Researcher: A tryptophan on a strand of the transcriptional regulator MraZ, from a Rhodospirillaceae bacterium, marks the site for this 74-residue minibinder.

Target: MGALLCGHFSAGQIWRLGIMALFISEQTNRVDKKGRVSVPAPFRSALGEALAMGVAAFPAFALDKQAIDVWPLARLEQLQDSLDRNYDRFSDEQKNLALLIFAEAKQLSFDDTGRVLLPQTLLDTASIAEEAVFVGQGRTFQIWAPDRYGPHKASIESRAANGDMSLAVFPTGDGA

Starting binder: MTKAQQVVKAAAELIERNGSDFDDGVRVFMEFLLQKMKEILLLIEDSPDADSPENAEDKRLLREEIAKAEKALQ

Co-folded model of the target and the binder:
Amino acid sequence: MGALLCGHFSAGQIWRLGIMALFISEQTNRVDKKGRVSVPAPFRSALGEALAMGVAAFPAFALDKQAIDVWPLARLEQLQDSLDRNYDRFSDEQKNLALLIFAEAKQLSFDDTGRVLLPQTLLDTASIAEEAVFVGQGRTFQIWAPDRYGPHKASIESRAANGDMSLAVFPTGDGA
Amino acid sequence: MTKAQQVVKAAAELIERNGSDFDDGVRVFMEFLLQKMKEILLLIEDSPDADSPENAEDKRLLREEIAKAEKALQ
């Protein structure tokens, strides 16, 4: 029973992370010479108690590493737990893709002022210099160089406008 | 295989082996694959050769698998 109650505590933490870890909106912050950057207050608030655990940051391989994917560390731990319990149920392709996350990930901790230190390798790959755009992706967020994010955002908006006026992406209240 | 084909294959195999009854970690992985498929689709749609035969096929595969993944995650 103690393990189940501890499991409820663990499940309650996971449940809170899943519910409270909602990253929306975008904000640009300055990156200092050492690579420190403030994570937006709304994103820190979304992490809640998970802020103390930190985040995992890795190149966004599906975007040709143009940006940095950032996950709450607890989310990466859930993936690892599943891999440990279900190893034989994962295909070679799935294991190779998971390796991209784990091998490339850098664990970042928040300082007392809500900043993280972005390793130079991540900054260089994402072409981030003096400013970084934080972009909510729902359960995760991304960090972009402004000159890369601008065209990316414009492309998304252009396809939404040309694809369907339902704009089911954002907001759906105008849909027919 | 292209990047699109690799991610589509991984997603399809995850659905095949698990159906739509995912534990929390498999769900996290399925959500990751779904996000990556959407990102690859966006890059292809933006490329100057978006309508090449290879890219046209990759877009078709991505759209089909995105729909399956979204249904599986419901």

Modeller: Every structure and binding effect discussed here is predicted by computation, not measured. Each step is compared with the incumbent, the best design so far.

Researcher: On binder helix 2, Glu31 forms a salt bridge with target Arg75, while Glu39 touches target Leu63 and hydrogen-bonds to Gln142 near Asp69. Verdict on E31A/E39K?

Modeller: Predicted to be strongly detrimental. No reliable pose emerges. Losing the salt bridge may matter, but so may reversing the charge at 39.

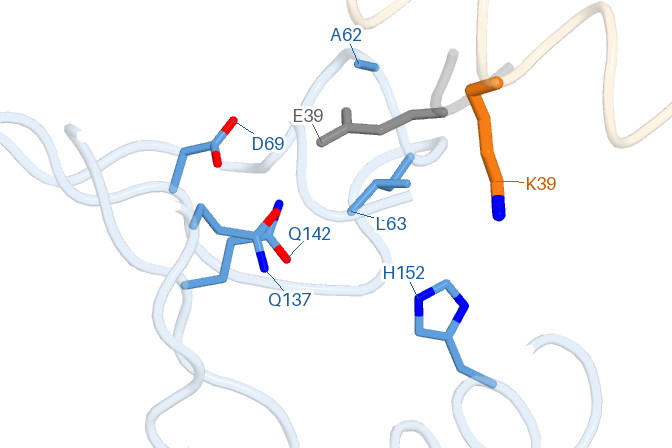
E39K near target Leu63, Asp69 and Gln142, with the old side chain gray, the new one orange and target residues blue. These views use one predicted model apiece and draw its polar contacts as dashes; a bond that most other predictions lack is treated as absent in the text.

Researcher: Ile40, on helix 2, rests against target Ala62. Keep or toss I40R?

Modeller: Either; predicted binding is about the same, so the incumbent stays. Arginine keeps that contact, hydrogen-bonds to the Ala62 backbone and pairs with target Asp64. The cost of shedding water may cancel those gains.

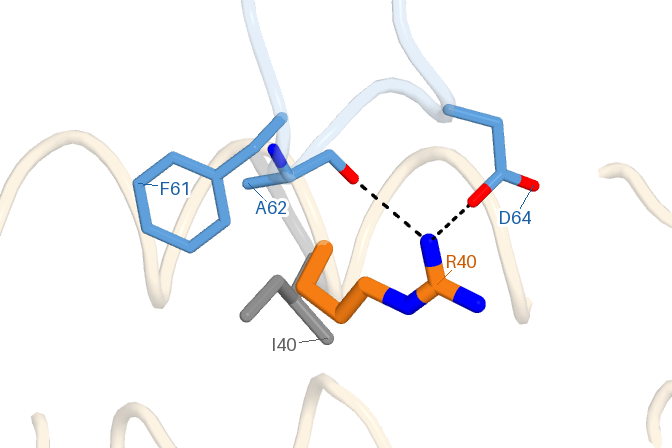
I40R beside target Ala62 and Asp64.

Researcher: On helix 2, Phe29 touches target Leu79, Phe90 and Gln94, and Phe32 touches target Phe61, Trp71 and Ile101. With F29L/F32K, does the binder hold on any differently?

Modeller: Yes, its predicted hold is far weaker, with no dependable placement. A charge among those nonpolar residues is probably costly, though shrinking residue 29 could contribute.

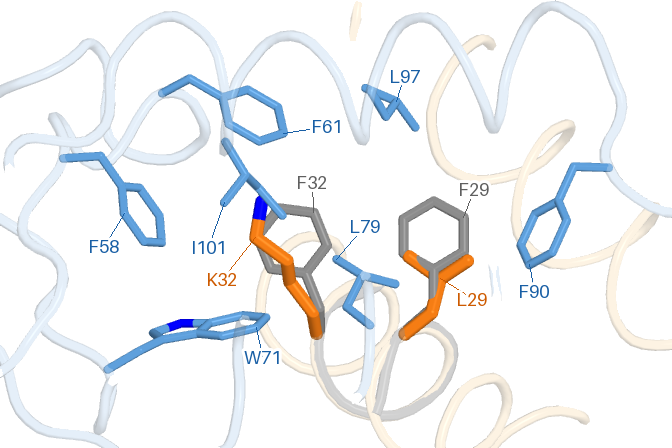
F29L/F32K laid onto the earlier pose, near target Trp71, Leu79, Phe90 and Ile101.

Researcher: Lys9, on helix 1, pairs with target Glu93, and Phe32 sits in that nonpolar patch. Is it true that K9S/F32R leaves binding unaffected?

Modeller: No, predicted binding drops sharply, and the pose is uncertain. Charge at 32 is again a suspect, although a salt bridge is also removed.

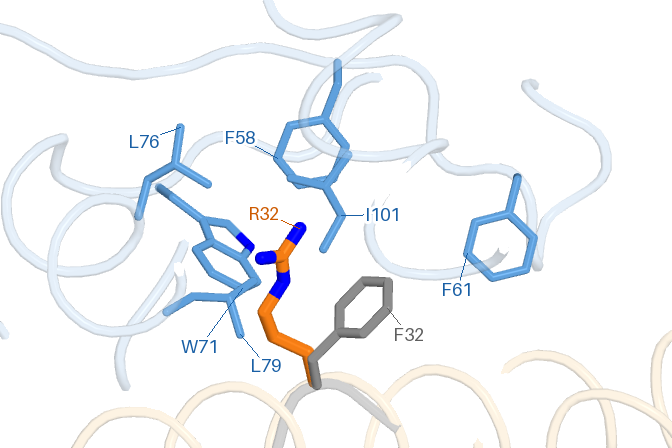
F32R laid onto the earlier pose, near target Phe61, Trp71 and Ile101.

Researcher: Leu43, late in helix 2, leans on target Leu63. Verdict on L43Y?

Modeller: Detrimental, by prediction. Tyrosine still touches Leu63 and adds a hydrogen bond to target Asp64, so the contacts don't explain the loss.

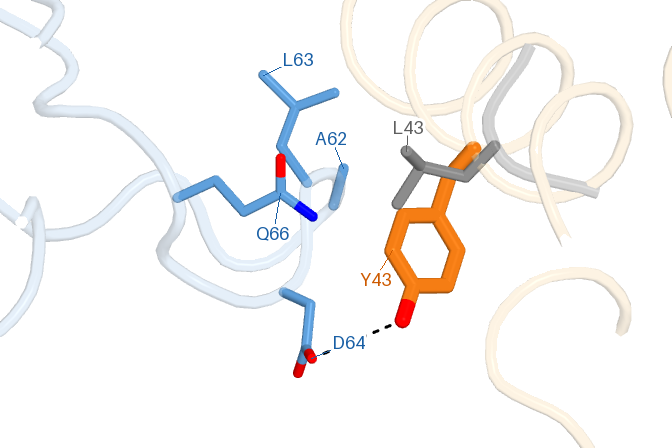
L43Y beside target Leu63 and Asp64.

Researcher: Lys36, midway along helix 2, touches target Phe61 and Ala62 and pairs with Asp69. K36Q: keep or toss?

Modeller: Keep; predicted binding improves, making this the incumbent. Glutamine gives up the salt bridge but hydrogen-bonds to the Ala62 backbone, while binder Phe32 loses contact with target Phe61. A neutral amide may be easier to bury against this loop.

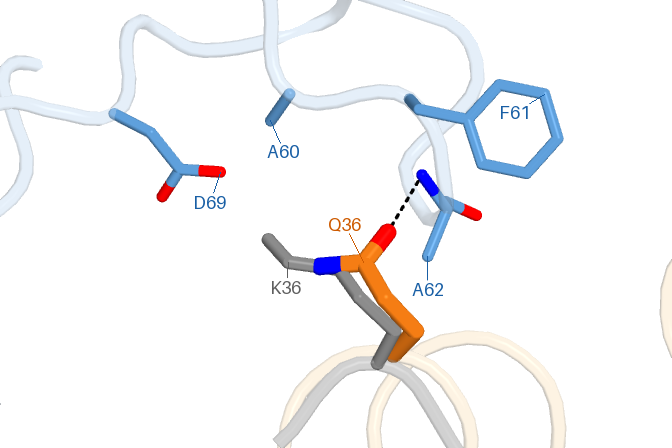
K36Q near target Phe61, Ala62 and Asp69.

Researcher: Gly25, early in helix 2, grazes target Gln78, Leu79 and Ser82, and Glu31 pairs with target Arg75. Does G25K/E31D change the binder's hold?

Modeller: Yes, the modelled hold is much worse, with no trustworthy pose. Lysine may crowd the target helix, or the shorter aspartate may fall short of Arg75.

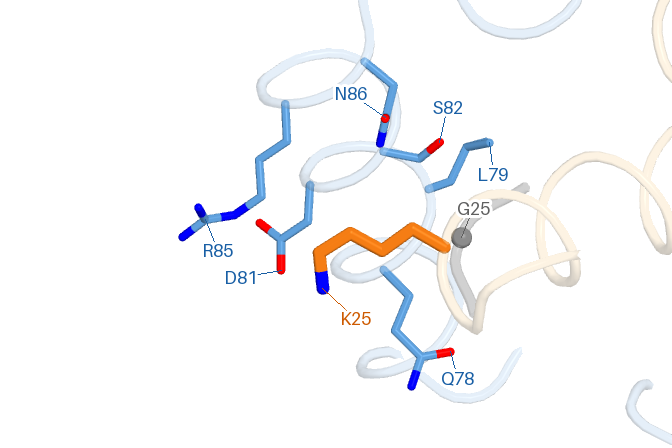
G25K near target Gln78, Leu79 and Ser82.

Researcher: Arg17, on helix 1, hydrogen-bonds with target Arg89 and touches Ser91. Lys38, on helix 2, touches target Leu167. Would R17Q/K38Q leave binding unaffected?

Modeller: No, predicted binding rises, and both edits carry forward. Binder Gln17 keeps a bond to the Arg89 backbone and adds one to target Gln94, while Gln38 has no lasting contact. Less positive charge near Arg89 may help, but neither edit is isolated.

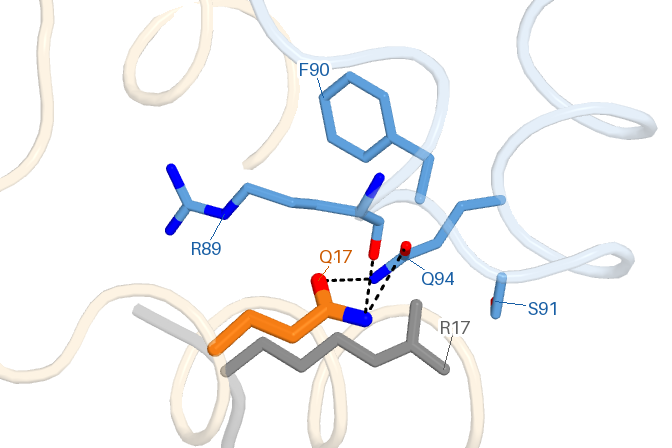
R17Q near target Arg89, Ser91 and Gln94.

Researcher: Glu13, on helix 1, hydrogen-bonds to target Ser91, and Gly25 skims the target helix around Ser82. Verdict on E13N/G25Y?

Modeller: Strongly detrimental in the prediction. Tyrosine reaches target Asp81, Ser82 and Arg85, but binder residues 13 and 17 lose their hydrogen bonds, and binder Asp23 trades target Arg85 for Arg89. Either edit could be unsettling this polar network.

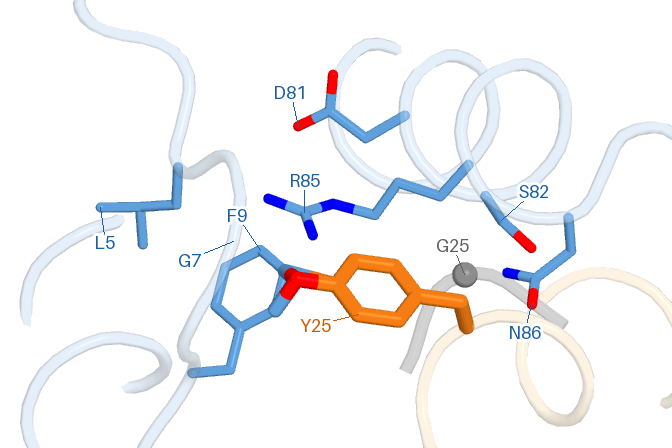
G25Y near target Asp81, Ser82 and Arg85.

Researcher: Asp23, in the loop between binder helices 1 and 2, pairs with target Arg85. Keep or toss D23F?

Modeller: Toss; predicted binding is far worse, and no convincing pose appears. This polar edge probably needs the acid's charge and hydrogen bonding, which a phenyl ring cannot supply.

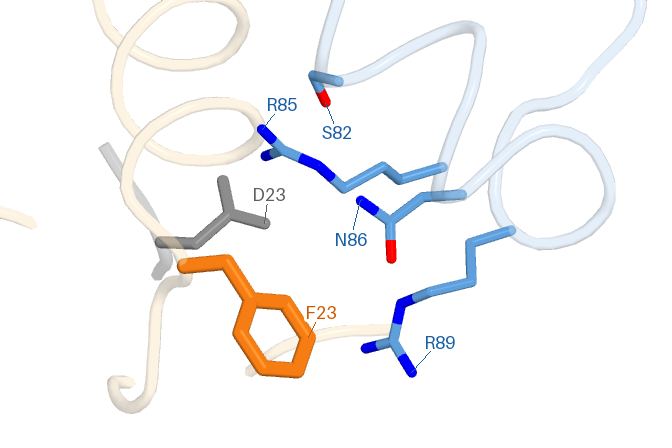
D23F near target Ser82, Arg85, Asn86 and Arg89.

Researcher: Binder Gln36 bonds to the backbone of target Ala62, and Leu43 touches target Leu63. With Q36L/L43H, is the hold any different?

Modeller: Yes, it is predicted to be far weaker. Leu36 only brushes the target, His43 swaps Leu63 for a hydrogen bond to target Asp64, and binder Gln35 loses its bond to target Asp69. Both edits plausibly loosen the fit against this loop.

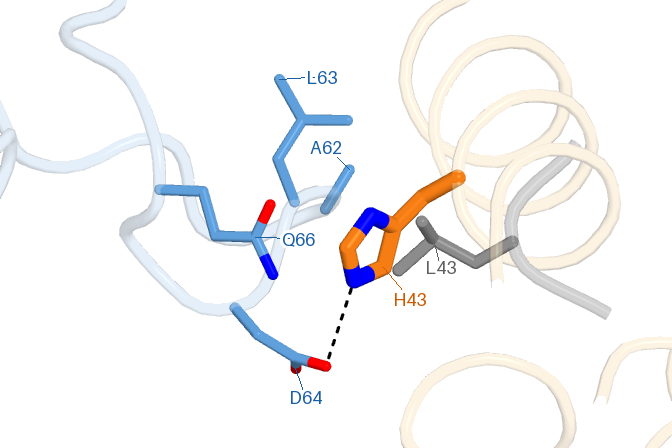
L43H beside target Leu63 and Asp64.

Researcher: On helix 2, Val26 lightly contacts target Ser82 and Asn86, while Phe32 lies against target Trp71 and Ile101. Is it true that V26Q/F32Y makes no difference?

Modeller: No, predicted binding rises, giving a new incumbent. Tyr32 keeps the same partners and Gln26 stays marginal. Elsewhere, binder Lys3 and Gln38 gain contacts with target Phe61 and Ala168, respectively. The local contacts don't reveal which edit helps.

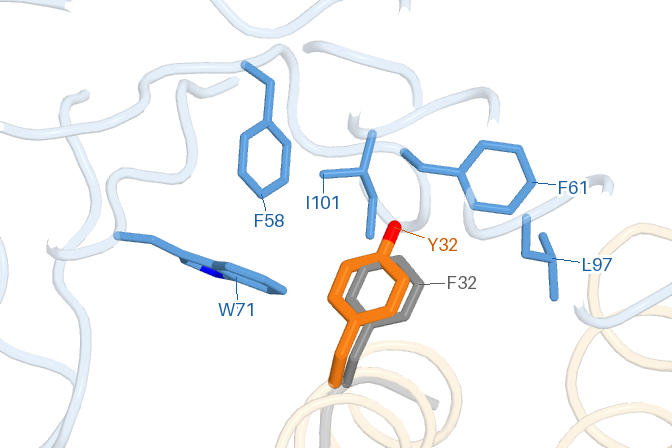
F32Y beside target Trp71 and Ile101.

Researcher: Binder Phe29 now touches target Leu79, Phe90, Gln94 and Ala98, and Tyr32 touches target Trp71 and Ile101. Verdict on F29L/Y32F?

Modeller: Detrimental, as computed. Leu29 loses Leu79 and Ala98, while Phe32 retains its partners. Leucine probably underfills the space, though undoing the tyrosine may also cost something.

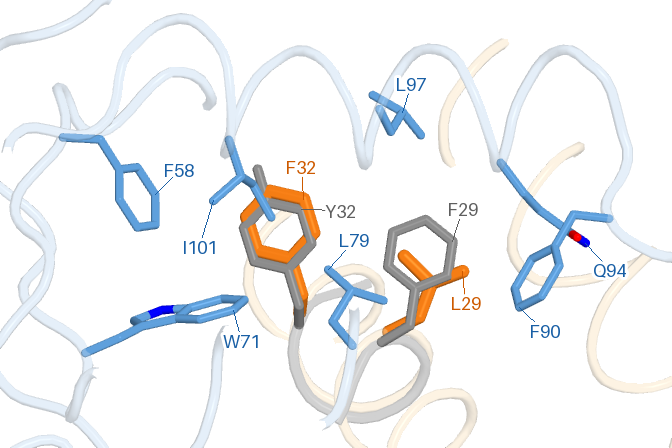
F29L/Y32F near target Trp71, Leu79, Phe90 and Ile101.

Researcher: On helix 2, Leu33 just reaches target Leu97, and Leu34 has no consistent target contact. L33Y/L34S: keep or toss?

Modeller: Toss; predicted binding worsens greatly. Tyr33 presses against target Gln94 and Leu97, but binder Lys3 loses target Phe61, and Ala10 no longer nestles against Gln94. The ring may displace helix 1, or Ser34, still off the interface, may weaken the fold.

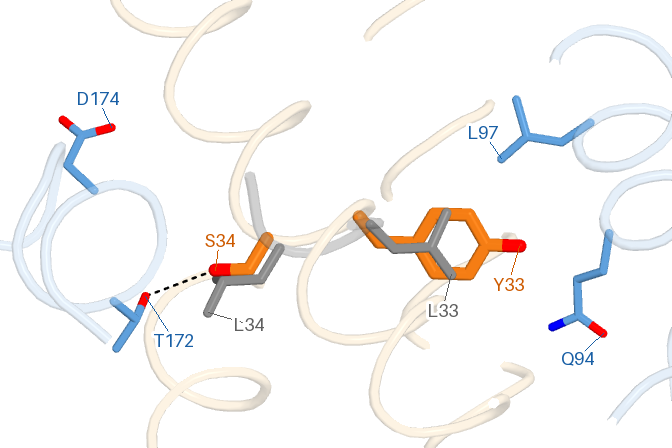
L33Y/L34S with target Gln94 and Leu97.

Researcher: Gln36 touches and hydrogen-bonds to target Ala62, and Leu42, farther along helix 2, touches target Ile156. Does Q36N/L42F alter the hold?

Modeller: Not really; the prediction is about the same, so the incumbent stays. Phe42 spreads across target His152, Ser155, Ile156 and Arg159. However, Asn36 lacks the hydrogen bond, and binder Asp46 loses its salt bridge to Arg159. Gains and losses may offset each other.

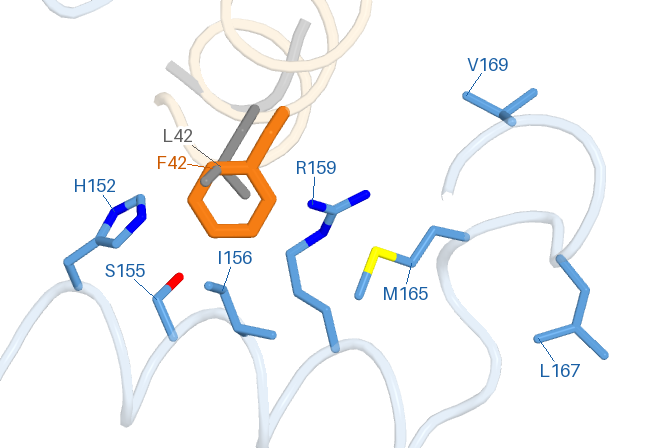
L42F near target His152, Ser155, Ile156 and Arg159.

Researcher: Which design comes out best overall?

Modeller: The one carrying R17Q/V26Q/F32Y/K36Q/K38Q, which is predicted to bind far better than the start.

Final binder: MTKAQQVVKAAAELIEQNGSDFDDGQRVFMEYLLQQMQEILLLIEDSPDADSPENAEDKRLLREEIAKAEKALQ

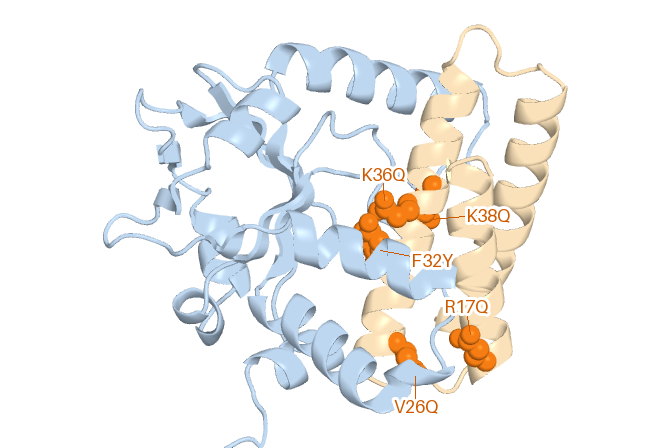
The final complex, with the target pale blue, the binder pale orange and side chains that differ from the start as orange spheres.

Researcher: So what does this target want from a binder?

Modeller: The predictions favor an aromatic center on helix 2: phenylalanine at 29 against target Leu79 and Phe90, and tyrosine or phenylalanine at 32 against target Trp71 and Ile101. That evidence comes from paired edits.

Around this center, single edits support aspartate at 23 facing target Arg85, glutamine at 36 bonding to the backbone of target Ala62, and leucine at 43 against target Leu63. Less certainly, the predictions favor glutamine at 17 near target Gln94 and glutamate at 31 facing target Arg75.

They argue against replacing the acid at 23 or the leucine at 43 with a ring and, from paired edits only, against positive charge at 32 or 39 and extra bulk at 25 or 33. Added contacts alone do not ensure better predicted binding, especially when existing hydrogen bonds are lost.